User: The target is an IS110 family transposase from Gammaproteobacteria.

Target sequence: MKAFVRNQKNGANDALAICETACRPGIHFVPVKTSKQQDIKALRNTRQLMVEQRTALVNQLRSLLAEYGLIIPVGIQSIQQHLSEFIEDASNELTFTLRRLLCSLRAFIRVVCQIEALLA

Starting minibinder: DDKKKAKQRIKILDKLIQRATEKFAKEIKEIIKEDGGEDEVIIKFYKLFKRQAKKAEEQFKRIIKKFQ

A model of the two together, with the target as the first chain:
């Protein structure tokens, strides 16, 4: 999945600005727990939640395709390319209905990856 | 001020993912309707997706509430 968002730096630039603000050295004391520590934790938890959503979605996709006898190898990071190949391959047994679903799912996975990249 | 920016950013991301999730869920529902409910595997996928999407929405709300 990351292969589809490589070299997409727009979200990373915004995330770097936020991280730099949250981690300014001149402000950091040994005080009671600060709101900056809560902000960093909240951003980390949000990033983790986005990763978990993407992973769950990919697992649901694998289960769906397995029901039709199509196997996506474990560890492959090019899920968008595999989906495109399945959709375009006239020799497989995909129905029109399933092809429509896979097209919508491909678009949705792309959006999830774009949103996740905004947190990187 | 920095707390406000982080909270607003997380709220924006939550809104973006919820809108995309709802759009996709609506598309699956329409596909099932046009198929006449003939593909039970797709219906099972839809039900599982909706359940998982609701759990994620609740987790996002918990994160946002911790900003108080």
């Amino acid at each position: 999945m990351k292969a589809f968002v490589r070299n997409q730096k727009n979200g990373a630039n915004d995330a770097l600005a936020i991280c730099e603000t949250a981690c300014r050295p001149g402000i950091h004391f040994v005080p009671v727990k600060t709101s900056k520590q809560q902000d960093i934790k909240a951003l980390r938890n949000t990033r983790q939640l986005m990763v978990e959503q993407r992973t769950a979605l990919v697992n649901q996709l694998r289960s769906l395709l397995a029901e039709y006898g199509l196997i996506i190898p474990v560890g492959i990071q090019s899920i968008q390319q595999h989906l495109s190949e399945f959709i375009e391959d006239a020799s497989n047994e995909l129905t029109f209905t399933l092809r429509r679903l896979l097209c919508s799912l491909r678009a949705f996975i792309r959006v999830v990856c774009q949103i996740e990249a905004l947190l990187a | 001020d920095d707390k406000k920016k982080a909270k607003q950013r997380i709220k924006i991301l939550d809104k973006l993912i919820q809108r995309a999730t709802e759009k996709f869920a609506k598309e699956i529902k329409e596909i099932i309707k046009e198929d006449g409910g003939e593909d039970e595997v797709i219906i099972k996928f839809y039900k599982l997706f909706k359940r998982q999407a609701k759990k994620a929405e609740e987790q996002f709300k918990r994160i946002i509430k911790k900003f108080q």

Advisor: Every structure and outcome here is a computed prediction, with no binding measurements behind it.

User: Binder Ile10 touches target Ala42 and Leu43, binder Asp39 hydrogen-bonds to target Tyr68, and binder Phe45 lies against target Gln60, Leu64, Leu101 and Leu105. What do Ile10Phe, Asp39Asn and Phe45Tyr do together?

Advisor: Predicted binding is much weaker. Phe10 also reaches target Thr46, but Asn39 loses the hydrogen bond and Tyr45 leaves target Leu64. A hydroxyl may suit those leucines poorly, though no single swap can be blamed.

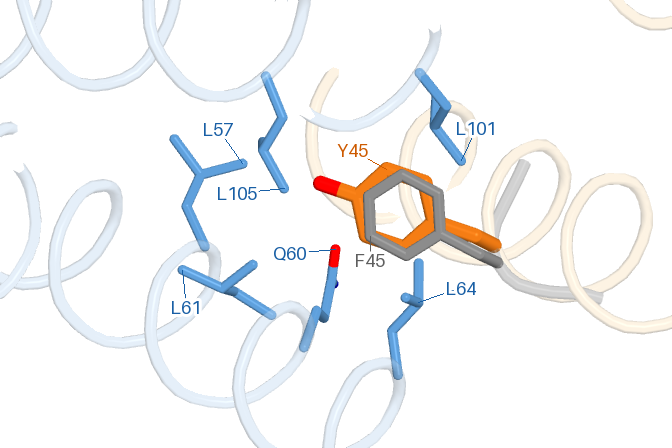
Phe45Tyr, old side chain gray and new orange, with target Leu57, Gln60, Leu64, Leu101 and Leu105 in blue. In every panel, a dashed line is a polar contact in that particular model; the description keeps to bonds found in a majority of the models.

User: What about Glu27Ile, Glu34Val and Lys44Glu? Binder Glu27 hydrogen-bonds to target Ser104, Glu34 forms a salt bridge with target Arg100, and Lys44 grazes target Glu67.

Advisor: This mutant is predicted to impair binding severely. It cannot be placed reliably on the target, so its contacts are unknown. Losing the polar partners of Ser104 and Arg100 may contribute.

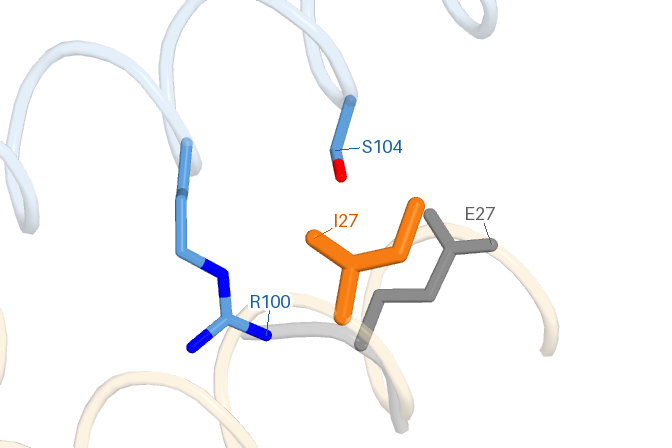
Glu27Ile, overlaid on the earlier pose, with target Arg100 and Ser104.

User: Binder Ala20 and Phe24 meet target Phe108, with Phe24 also covering target Leu101, Ser104 and Leu105. Binder Leu48 brushes target Gln60. How do Ala20Leu, Phe24His and Leu48His fare?

Advisor: They greatly weaken predicted binding, leaving no dependable model of the complex. Histidine may be too polar to replace Phe24, or Leu20 may crowd the patch.

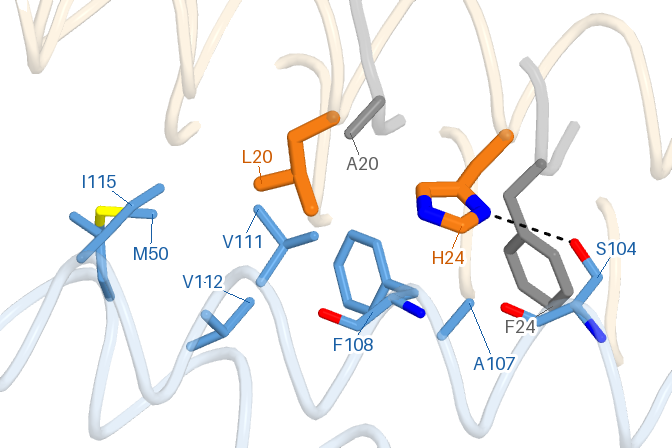
Phe24His and Ala20Leu with target Ser104, Phe108, Val111 and Ile115.

User: Binder Thr21 also rests against target Phe108. What happens with Thr21Asn?

Advisor: The swap is predicted to improve binding, and this becomes the best design so far. Asn21 only skims Phe108, while binder Arg9 gains a hydrogen bond to the backbone of target Leu119. The helix may settle differently, but the local contacts do not explain the gain.

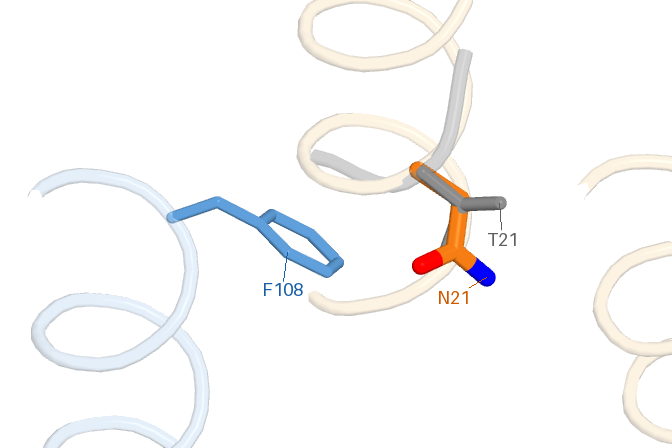
Thr21Asn beside target Phe108.

User: Binder Asp2 has only a glancing contact with target Asp39. What if Asp2Phe is added?

Advisor: Predicted binding is about the same, so the swap is not kept. The ring lies against target Lys36 and Asp39, charged residues that probably offer it little hydrophobic reward.

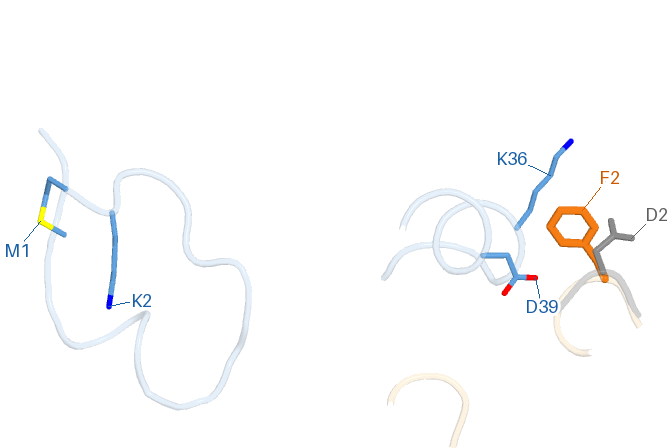
Asp2Phe with target Lys36 and Asp39.

User: Binder Lys3 makes a backbone hydrogen bond with target Asp39. Binder Arg9 bonds to the backbone of target Leu118 and Leu119, and binder Leu13 touches both, plus target Ile115. What of Lys3His, Arg9Leu and Leu13Ala?

Advisor: There is little change in predicted binding, and the mutant is set aside. His3 hydrogen-bonds to target Asp39, Leu9 nestles against target Leu43 and Leu118, and Ala13 retains only target Leu119. New packing may offset what the smaller alanine gives up.

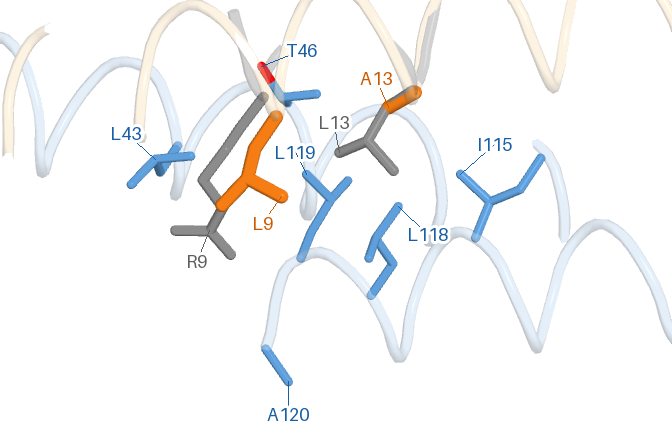
Arg9Leu and Leu13Ala with target Leu43, Ile115, Leu118 and Leu119.

User: And Arg9Met alone, replacing the arginine that bonds to the target's backbone?

Advisor: Predicted binding is weaker. Met9 makes only faint contact with target Leu118 and Leu119. It apparently gives up the hydrogen bonds without gaining the packing that leucine finds.

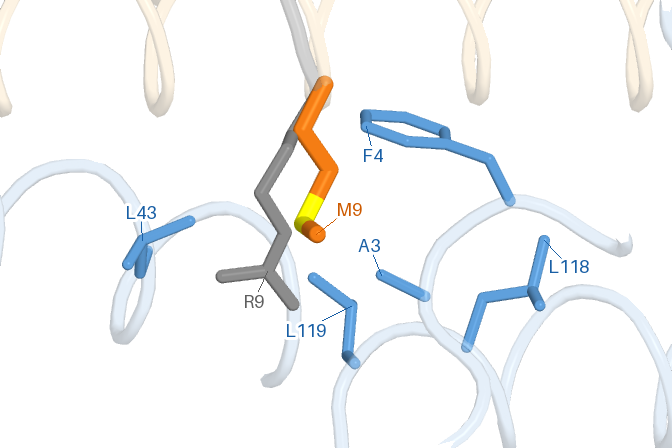
Arg9Met, with the old binder overlaid on the new pose, near target Leu43, Leu118 and Leu119.

User: How about Glu34Lys, Ile42Leu and Gln52Arg? Binder Glu34 pairs with target Arg100, Ile42 sits against target Thr97, Leu98 and Leu101, and Gln52 grazes target Ala56 and Gln60.

Advisor: Together they leave predicted binding roughly unchanged, and none is kept. Lys34 puts a positive charge near Arg100 and Leu42 loosens its contacts, while Arg52 touches target Ala56 and hydrogen-bonds to Gln60. Gains and losses may cancel.

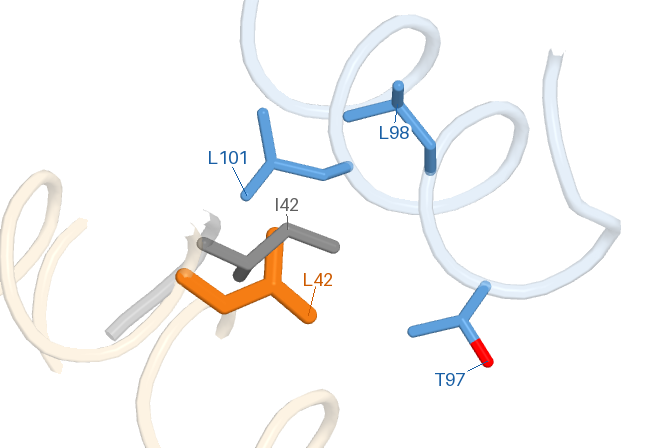
Ile42Leu with target Thr97, Leu98 and Leu101.

User: Binder Ile17 touches target Ile115, Phe24 covers the patch around target Leu105, and Phe60 meets target Thr46, Leu49 and Met50. What follows from Ile17Val, Phe24Arg and Phe60Leu?

Advisor: The predicted result is far weaker binding, with no trustworthy placement of the binder. A charge on that hydrophobic patch is a plausible cause, though the other swaps also shrink nonpolar side chains.

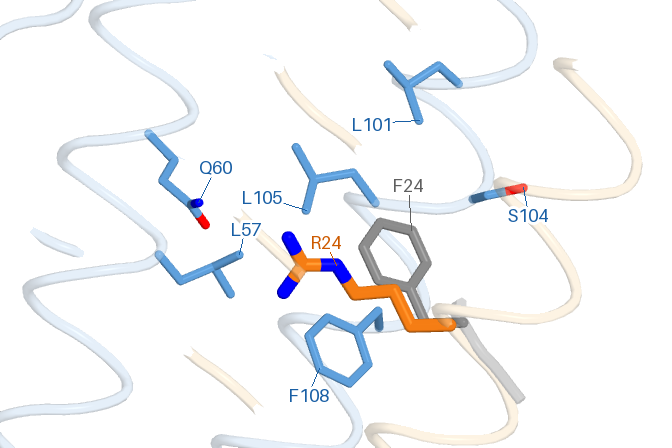
Phe24Arg, overlaid on the earlier pose, with target Leu101, Ser104, Leu105 and Phe108.

User: What does Glu27Phe do by itself, where the binder hydrogen-bonds to target Ser104?

Advisor: It is predicted to impair binding sharply, and the complex is too uncertain to read contacts from. Phenylalanine cannot keep that hydrogen bond. Along with the mutant containing Glu27Ile, this suggests the position needs a polar side chain.

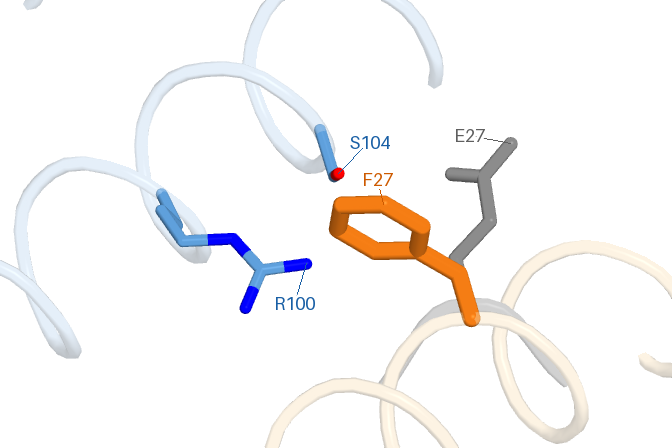
Glu27Phe, superimposed on the earlier pose, with target Arg100 and Ser104.

User: Binder Lys3 lies against target Asp39, with a backbone hydrogen bond between them. How does Lys3Gln compare?

Advisor: Predicted binding holds about level, so Lys3 stays. Gln3 still touches target Asp39 and hydrogen-bonds to target Ser35 instead, perhaps an even trade.

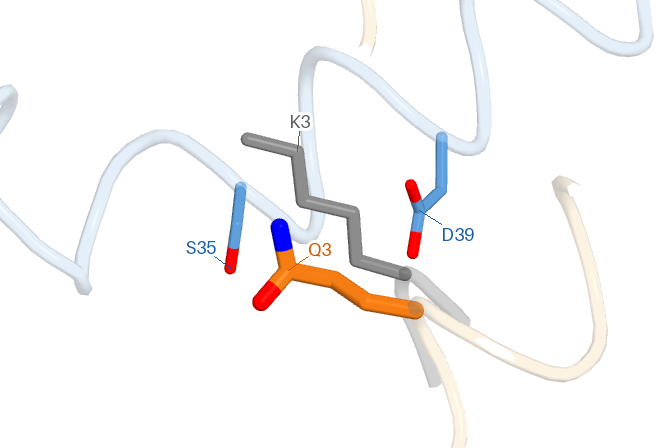
Lys3Gln, with the old binder overlaid on the new pose, near target Ser35 and Asp39.

User: Binder Asp1 has no lasting contact with the target. What about Asp1Glu?

Advisor: It makes no clear difference to predicted binding and is dropped. Glu1 finds no steady partner either, so a similar side chain at this loose end probably matters little.

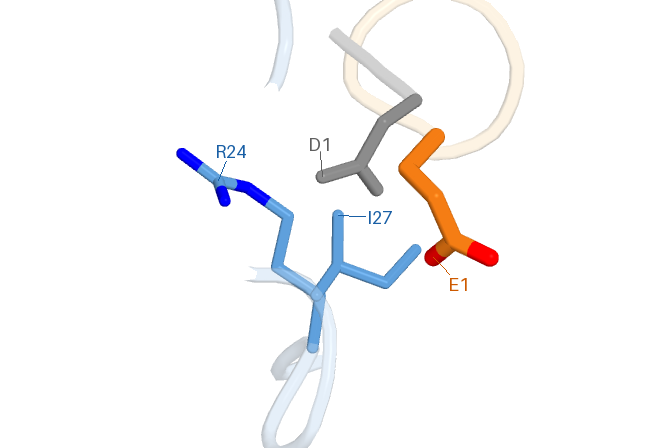
Asp1Glu, with the old binder overlaid on the new pose, and target Arg24 and Ile27.

User: Suppose Asp2Ser, Asn21Ile and Glu27Phe come together. Binder Asp2 brushes target Asp39, Asn21 skims target Phe108, and Glu27 bonds to target Ser104.

Advisor: Binding is predicted to be much weaker, and no reliable arrangement emerges. Glu27Phe does similar damage alone and could account for this, so little can be learned about the other swaps.

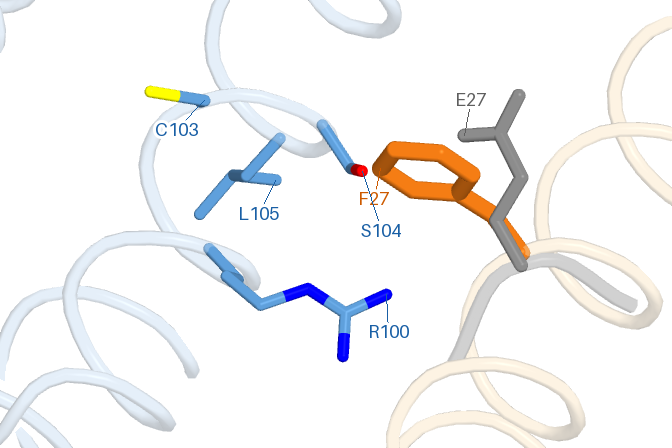
Glu27Phe, overlaid on the earlier pose, with target Arg100, Cys103, Ser104 and Leu105.

User: What about Lys3His, Val41Asp and Leu48Trp? Binder Lys3 and Leu48 make backbone hydrogen bonds with target Asp39 and Gln60, respectively, and binder Val41 touches target Leu64, Glu67 and Tyr68.

Advisor: Predicted binding is stronger, and these swaps join Asn21 in the best design so far. His3 hydrogen-bonds to target Asp39. Asp41 bonds to target Tyr68, replacing the bond from binder Asp39, despite the like charge of target Glu67 nearby. Trp48 spreads over target Ala56, Leu57 and Gln60 and hydrogen-bonds to Gln60. The broad ring and new polar contacts may all help, but none is isolated.

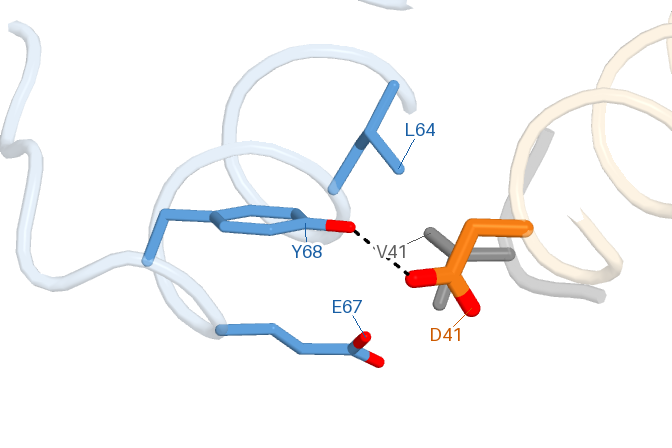
Val41Asp with target Leu64, Glu67 and Tyr68.

User: Binder Gln8, in the first helix, makes no steady target contact. Does Gln8Arg change anything?

Advisor: Predicted binding is essentially unchanged, and Gln8 stays. Arginine also finds no lasting partner, probably because the position lies outside the interface.

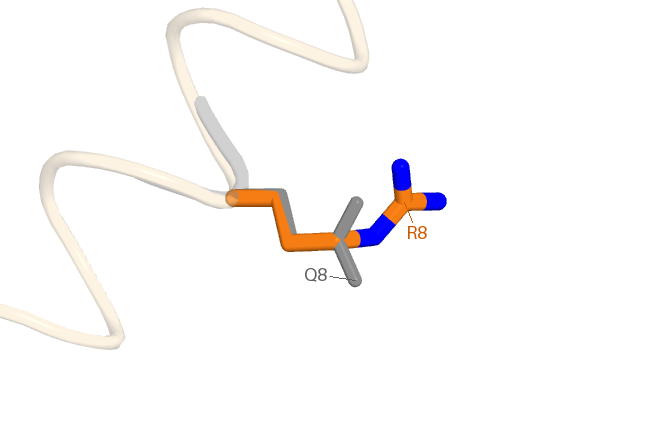
Gln8Arg, with no target residue near enough to draw.

User: Binder Ala20 touches target Phe108, Asp35 hydrogen-bonds to target Thr97, and Asp41 bonds to target Tyr68 near Glu67. How do Ala20Phe, Asp35His and Asp41Leu fare?

Advisor: They are predicted to impair binding greatly, leaving the binder's position uncertain. Both mutants that enlarge Ala20 fare badly, which hints at crowding, but replacing the hydrogen-bonding aspartates could matter as much.

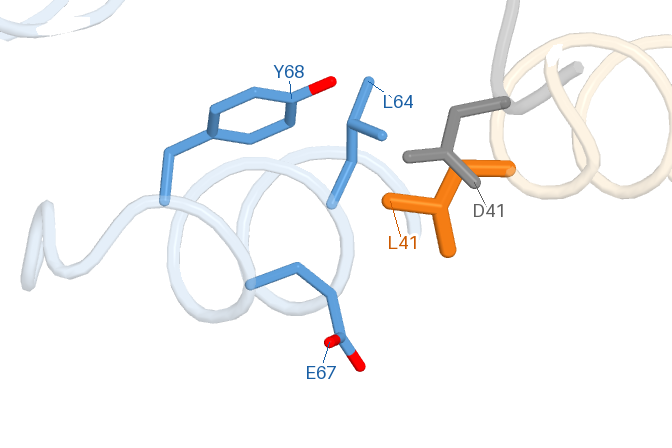
Asp41Leu with target Leu64, Glu67 and Tyr68.

User: Binder Phe49, in the second helix, leans on target Phe108. What does Phe49Met do?

Advisor: Predicted binding becomes far weaker, with no dependable contacts to inspect. Methionine is hydrophobic too, so the loss suggests that this site needs the size and rigidity of an aromatic ring.

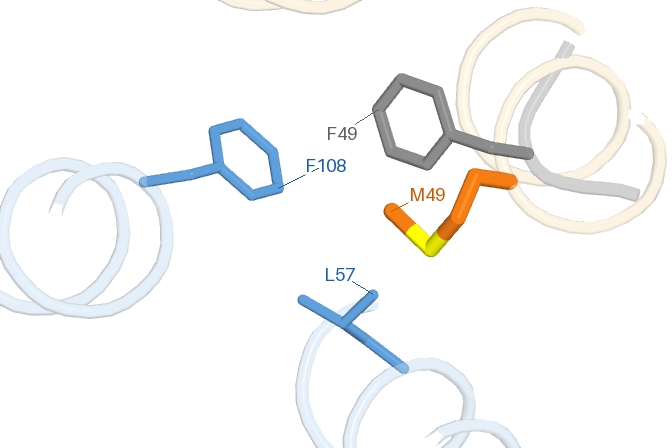
Phe49Met, overlaid on the earlier pose, with target Leu57 and Phe108.

User: Which design is best overall?

Advisor: The one carrying Lys3His, Thr21Asn, Val41Asp and Leu48Trp. Its predicted binding is stronger than the starting design's, and its interface is modelled with confidence.

Final sequence: DDHKKAKQRIKILDKLIQRANEKFAKEIKEIIKEDGGEDEDIIKFYKWFKRQAKKAEEQFKRIIKKFQ

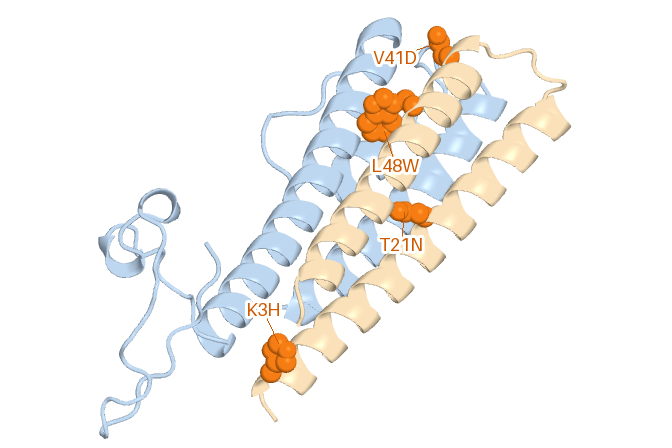
The final complex, target pale blue and binder pale orange, with side chains that differ from the start as orange spheres.

User: What does this target want from a binder?

Advisor: The predictions favor two helices that lay nonpolar side chains along the target's helical surface. At the center, aromatic binder Phe24 and Phe49 and small Ala20 meet target Phe108, with the clearest evidence for Phe49. On one side, binder Ile28, Ile31, Ile42 and Phe45 surround target Leu101. On the other, binder Leu13, Leu16 and Ile17 cover target Ile115, while binder Ile10, Phe60 and Ile63 line the stretch from target Ala42 to Leu49.

Around this core, they favor polar partners: binder Glu27 for target Ser104, and binder Arg9 for the backbone of target Leu118 and Leu119, although leucine at position 9 is tolerated in one combination. Asparagine is preferred to threonine at binder position 21, and His3, Asp41 and Trp48 are favored as a set, facing target Asp39, Tyr68 and Gln60.

The predictions argue against Glu27Phe, Phe49Met and Arg9Met individually. Less certainly, since the swaps come in groups, they disfavor polar or charged replacements for binder Phe24 and added bulk at Ala20. The single swaps at binder positions 1, 2 and 8 bring no predicted gain.